# Shaping a minibinder against a Streptomyces transcriptional regulator

Our target is a helix-turn-helix transcriptional regulator from Streptomyces, possibly just one domain of it.

Here is its sequence: MTAPVQVGLPQTSGGPAPTLTERELNVLQRVANGASYVMLAAEWHIAEVTVRGYGLRVMRKLGASSITHAVLLACHAGILDGRPRRHGDHAGYAAHMYRGEEPCDACHAGELEYRAGLRARNAMKAHAA

And here is our starting minibinder, 63 residues long: MRRELEEAAREAAKDGNVEMARDFEAVVIMLNNATSPDEIRETEELGMDLYEMYLRARRAAAQ

Structure prediction before any mutation:
Amino acid sequence: MTAPVQVGLPQTSGGPAPTLTERELNVLQRVANGASYVMLAAEWHIAEVTVRGYGLRVMRKLGASSITHAVLLACHAGILDGRPRRHGDHAGYAAHMYRGEEPCDACHAGELEYRAGLRARNAMKAHAA
Amino acid sequence: MRRELEEAAREAAKDGNVEMARDFEAVVIMLNNATSPDEIRETEELGMDLYEMYLRARRAAAQ
């Protein structure tokens, strides 16, 4: 649950925070990792104004006064992990799931091993009791 | 609302707030390209929120 933040823009009335679309989340993630709107526009073969529009929608949805402020708020709310992407373990799997992404093959494998380890440890605890 | 957003872009540019000037210009273009009533309403709401943010930033700079 994202609490309303009174920085820059007034919050809309008190419903649940709106969910970011896939493109909006991608803009936020890329900007958090140093991309500019111009770079994304070139990469995606769309107008910069279109990318800036995604950024404005992110700012409104998060109650941010700038796209940089939106990155900070997103990290605090757990929408973004401010660290480089992790792969091949439970943490990497969880990051994919948080972002609404399909986990990559390495993260699928790591999560299966993690779950198997939990089952084995729980069986040991039960046996030892 | 297009005319007001264009004026806001010019005001922000004169204040040296280049990013908000570009933001206002972007909303004008989005309004020009909007085709559905929902898209028009969403874009107008975005423009209104952006203008309130600009006024707040301007008031803070004057203090």

The site is a helical stretch of the target carrying V49, R52, G53, L56, R57, M59 and R60, followed by loop residues G63, A64 and S65. Picture hydrophobic patches among positively charged arginines, with the binder's second and third helices lying against them.

Every structure here is predicted, and every verdict on binding is computed from it rather than measured. Each candidate carries script-chosen substitutions in the best design so far, which we call the parent sequence. Residues are the binder's unless I assign them to the target.

## 1. D23E, I29V, D49S

We begin with D23E, I29V and D49S, and predicted binding is greatly reduced. In the parent sequence, D23 forms a salt bridge with target R52, while I29 and D49 rest against target V49 and R60, respectively. The candidate has no reliable placement, so we cannot inspect new contacts or single out a culprit.

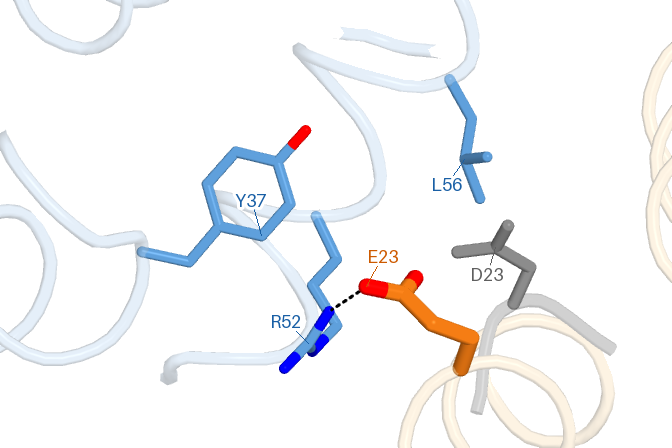
D23E is shown with the old side chain in gray, the new one in orange, and target Y37, R52 and L56 in blue. The close-ups each come from a single predicted structure, whose polar contacts are dashed; a bond that most other predictions lack is treated as absent in the text.

## 2. D23S, A26G

Pairing D23S with A26G ranks far worse. Both original residues touch target R52 from the second helix, and no dependable complex emerges without them. Serine has less reach, and glycine may loosen the helix.

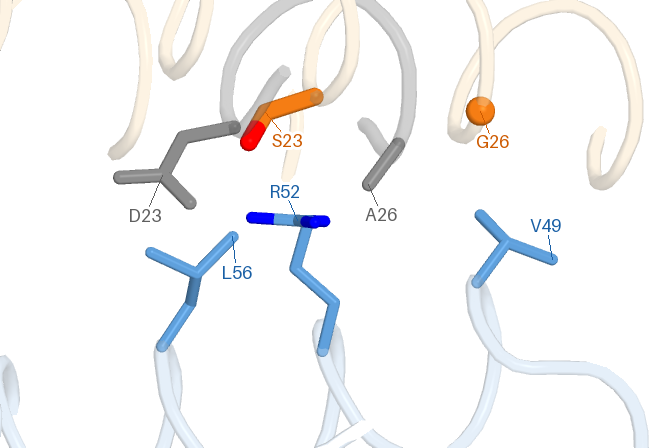
D23S and A26G appear beside target V49, R52 and L56.

## 3. R22K, A26L

R22K with A26L is predicted to be very harmful. R22 and A26 both lie against target R52, in R22's case despite their shared charge. The new arrangement is uncertain, but lysine preserves that charge, so I suspect leucine's bulk.

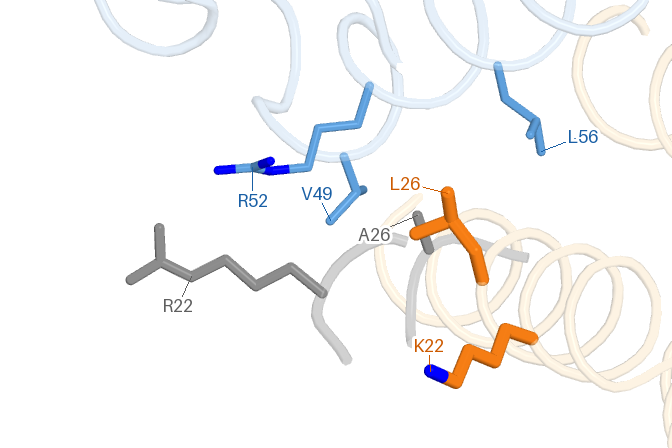
R22K and A26L appear with target V49, R52 and L56.

## 4. E19D, A26I, E45K

With E19D, A26I and E45K, predicted binding is sharply reduced. Originally, E19 and E45 form salt bridges with target R52 and R60. Shortening one acid, reversing the other's charge and enlarging residue 26 could each explain why the binder finds no clear position.

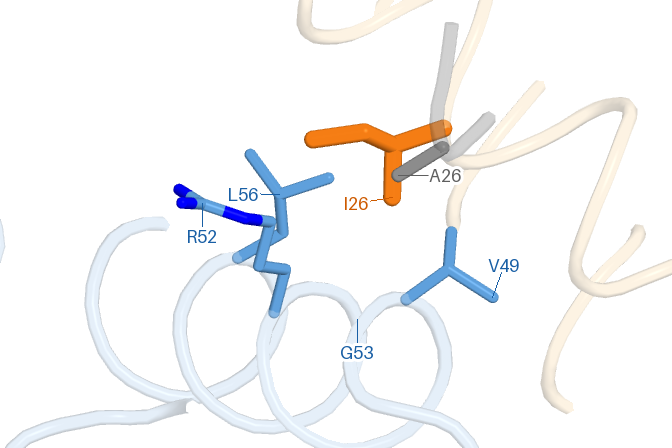
Here is A26I among target V49, R52, G53 and L56.

## 5. E19Y, D23Y, E45A

The candidate carrying E19Y, D23Y and E45A ranks much worse. It removes acids that pair with target R52 and R60, and yields no trustworthy complex. The tyrosine rings might also crowd target R52.

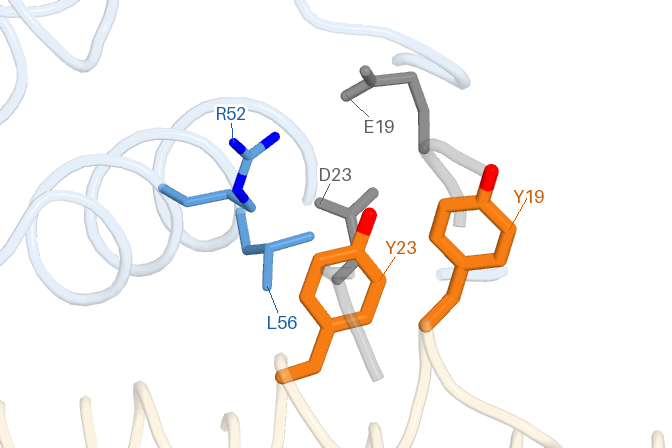
E19Y and D23Y are drawn with target R52 and L56.

## 6. E45Q, L50D, E52D

Together, E45Q, L50D and E52D are predicted to be strongly harmful. Beforehand, E45 pairs with target R60, L50 grazes target L56, and E52 makes no lasting contact. The new geometry is unresolved, though a charge beside the target's leucine is plausibly costly.

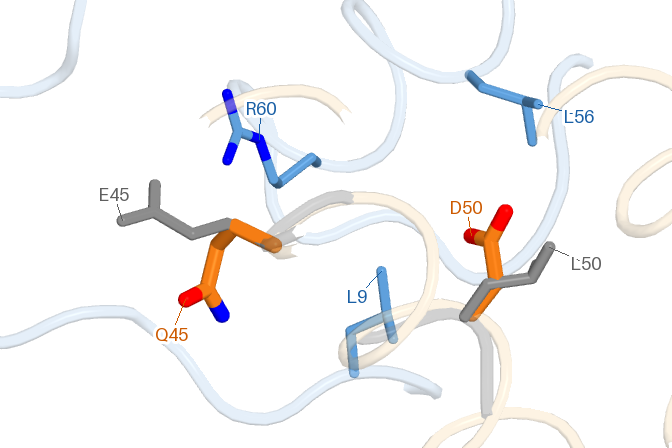
L50D and E45Q are overlaid on the parent's pose, with target L9, L56 and R60.

## 7. L50V, E52S

L50V and E52S leave predicted binding essentially unchanged. The binder shifts, V50 settles against target L56, and S52 still has no steady partner. A smaller hydrophobic residue seems tolerated at 50, but without a gain we keep the starting design.

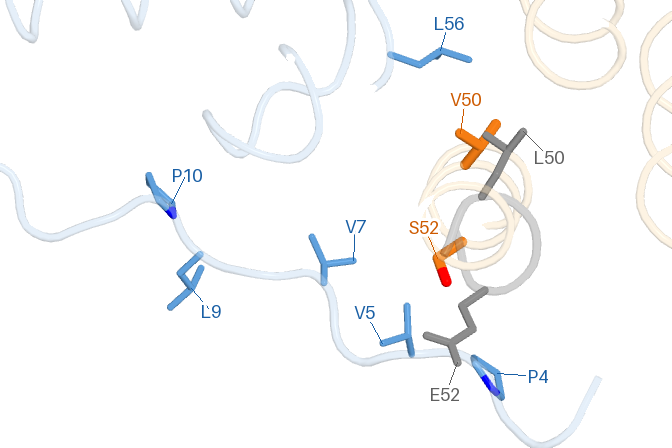
L50V and E52S appear with target residues including L9, P10 and L56.

## 8. E19W, E42Q, D49Q

Next come E19W, E42Q and D49Q, which rank far worse. They remove the charges bridging to target R52 and R57, plus an acid beside target R60. No convincing placement remains, perhaps because so much attraction disappears at once.

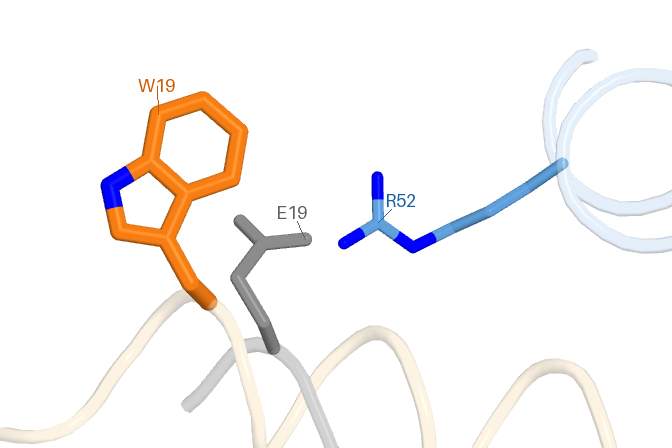
E19W is shown beside target R52.

## 9. D23N

D23N alone is predicted to be helpful. The salt bridge to target R52 becomes a hydrogen bond, while packing against target L56 persists. Asparagine is about aspartate's size, suggesting that fit and hydrogen bonding matter more here than charge. This becomes the parent sequence.

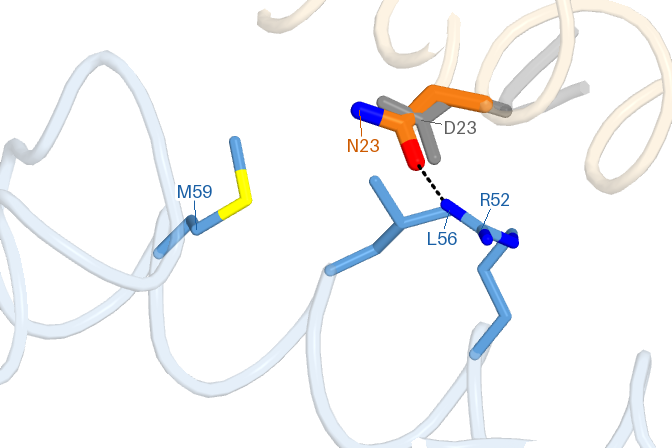
Here is D23N with target R52, L56 and M59.

## 10. E19P, M30Q

After E19P and M30Q, predicted binding is greatly reduced. E19 had paired with target R52, and M30 had covered target G53, where the missing side chain leaves room. With no reliable complex, we can only infer that proline disturbs the helix or that glutamine is too polar.

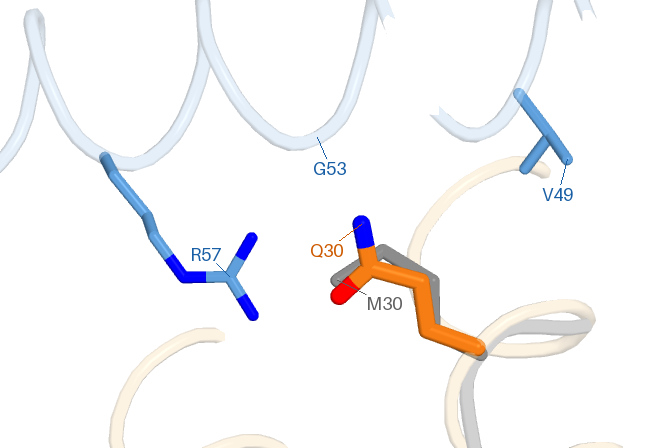
M30Q is overlaid on the parent's pose, with target V49, G53 and R57.

## 11. E45R, L46Q

E45R with L46Q ranks worse. R45 lies against target R60, but like charges replace the salt bridge. Where L46 packed against target L56, R57 and R60, Q46 only brushes the first two, and M30 loses target G53. Repulsion and poorer packing may both contribute.

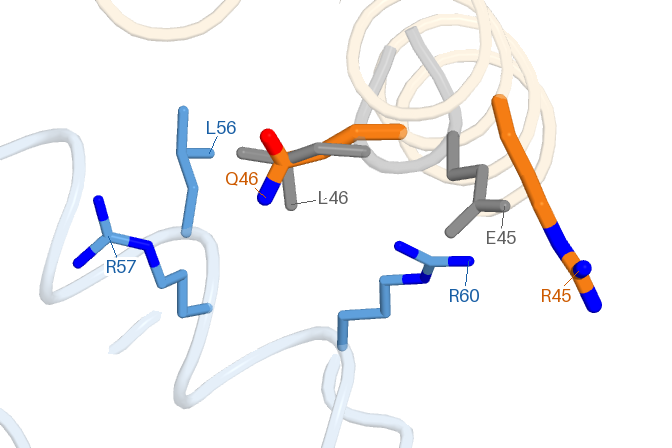
E45R and L46Q appear with target L56, R57 and R60.

## 12. A26Y, E42K, E45D

Combining A26Y, E42K and E45D is predicted to be very harmful. In the parent sequence, A26 meets target R52, while E42 skims target R60 and E45 pairs with it. The candidate cannot be placed reliably; a bulky ring, an added positive charge and a shorter acid are all suspects.

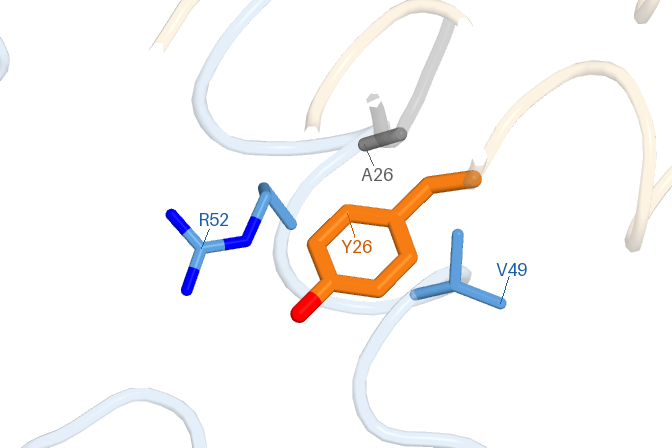
A26Y is drawn with target V49 and R52.

## 13. E25R, E45Q

With E25R and E45Q, predicted binding is improved. Residue 25 has no steady target contact before or after, and residue 45 trades its salt bridge with target R60 for a glancing touch. These contacts do not explain the gain. Both substitutions go forward.

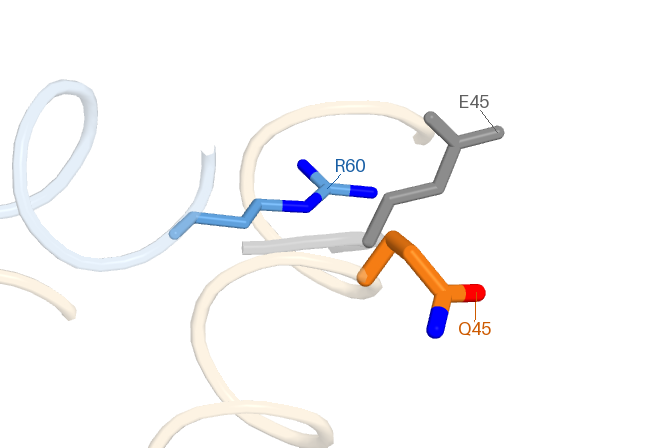
E45Q appears beside target R60.

## 14. E19Q, L46E

E19Q plus L46E ranks much worse. One neutralizes a salt-bridge partner of target R52; the other puts a charge where leucine nestled against target L56 and R60. The resulting arrangement is uncertain, but partly burying an acid may be costly even near arginine.

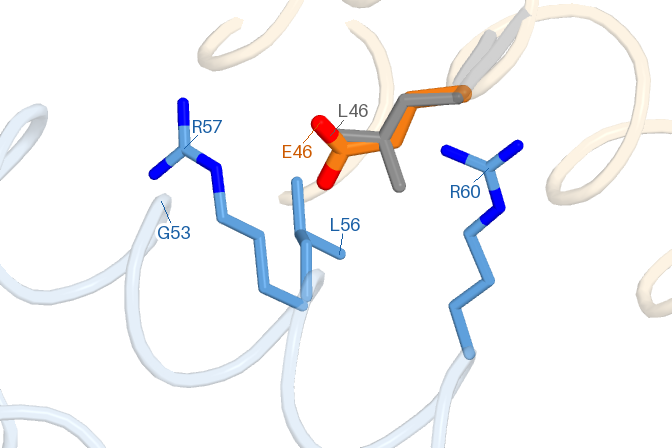
L46E is overlaid on the parent's pose, with target G53, L56, R57 and R60.

## 15. E19R, R22E

Swapping charges through E19R and R22E is predicted to be severely harmful. Both original residues meet target R52, and the swap gives no credible complex. Net charge is conserved, so where each charge sits probably matters.

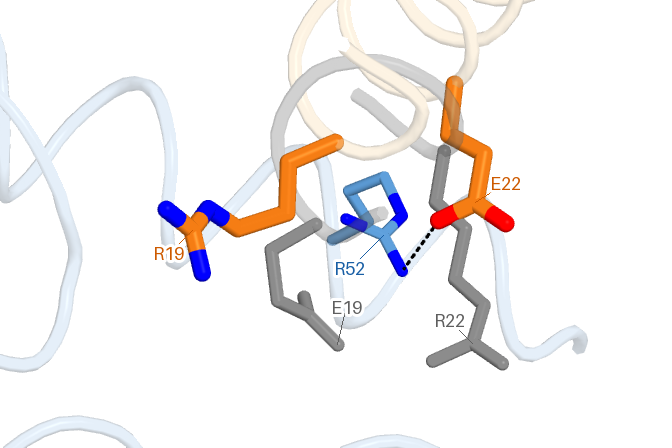
E19R and R22E are shown with target R52.

## 16. I40L, L46I, M53Y

Now take I40L, L46I and M53Y: this candidate ranks better. Residue 40 remains without a steady contact, and I46 keeps the packing against target L56 and R60. M53 only grazed target M59, A64 and S65, whereas Y53 sits against the latter two. The ring may cover that loop better, though its effect is not isolated. All three enter the parent sequence.

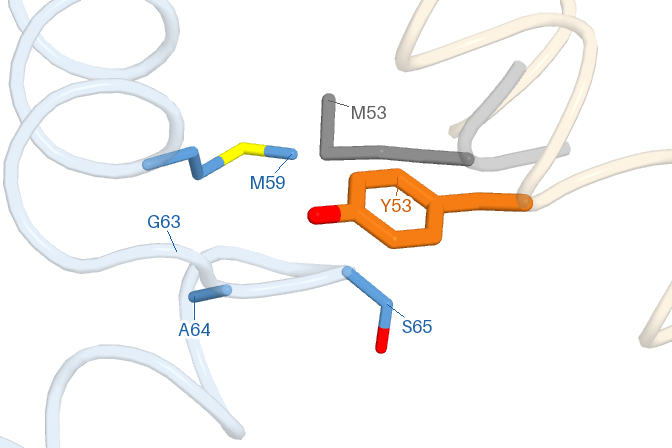
M53Y appears with target M59, G63, A64 and S65.

## 17. N23Q, L50I

N23Q and L50I leave predicted binding sharply reduced. N23 had hydrogen-bonded to target R52, and both N23 and L50 had pressed against target L56. The binder now lacks a dependable position. Either extra length at 23 or different branching at 50 could spoil the fit.

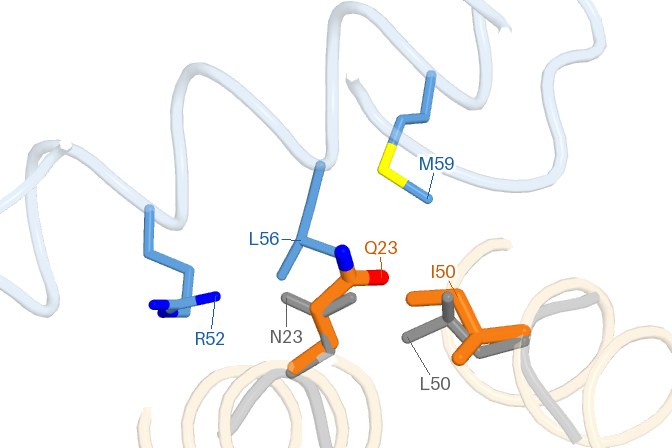
N23Q and L50I are overlaid on the parent's pose, with target R52, L56 and M59.

## 18. A26L

On its own, A26L ranks far worse. Alanine tucks against target R52, and leucine here is enough to lose a reliable complex. I infer a tight space, consistent with the earlier candidates carrying leucine, isoleucine or tyrosine there.

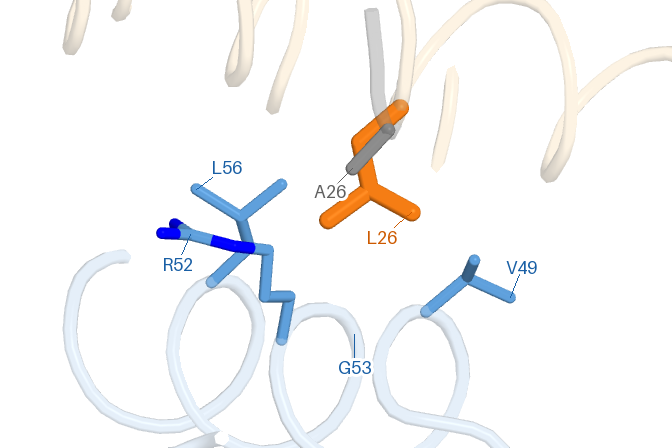
Here is A26L among target V49, R52, G53 and L56.

## 19. Q45E, Y53M

The reversions Q45E and Y53M are predicted to be harmful. E45 regains its salt bridge with target R60, but I46 loses its packing there, and M53 only skims target A64 and S65. The bridge apparently cannot offset the lost packing, so we keep the parent sequence.

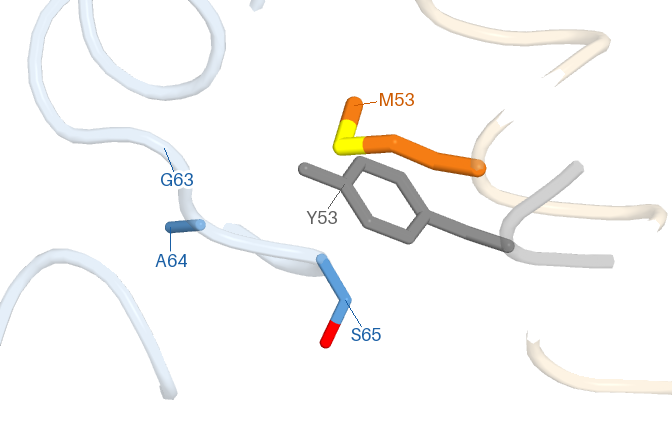
Y53M is drawn with target G63, A64 and S65.

## What this target wants from a binder

Candidate 16 is best overall, carrying D23N, E25R, I40L, E45Q, L46I and M53Y. It ranks far better than the start, and its interface is predicted with confidence.

Its sequence is: MRRELEEAAREAAKDGNVEMARNFRAVVIMLNNATSPDELRETEQIGMDLYEYYLRARRAAAQ

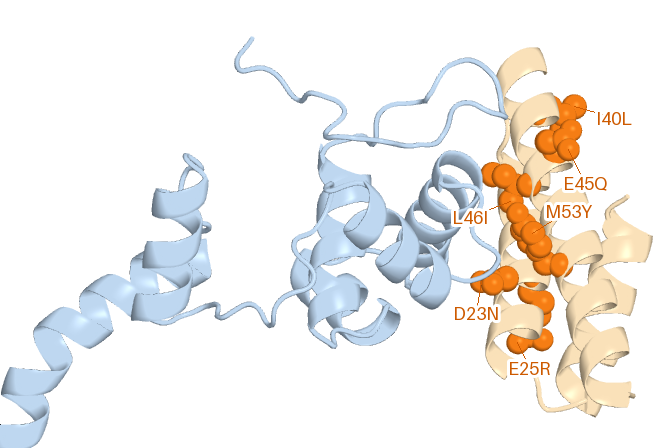
The final complex shows the target in pale blue, the binder in pale orange, and side chains changed from the start as orange spheres.

On the second helix, the predictions favor glutamate at 19, asparagine at 23 and alanine at 26, gathered with R22 around target R52. Hydrophobic I29 and M30 cover target V49 and G53.

On the third, they favor hydrophobic residues at 46 and 50 against target L56, neutral glutamine at 45 against target R60, and tyrosine at 53 against the target's loop. E42 and D49 supply salt bridges to target R57 and R60.

They argue against bulk at 26 and, less certainly because those substitutions come in groups, against replacing E19, lengthening residue 23, or placing polar residues at 30, 46 or 50. Even on this arginine-rich surface, the predictions favor close packing and a few well-placed acids over making every possible salt bridge.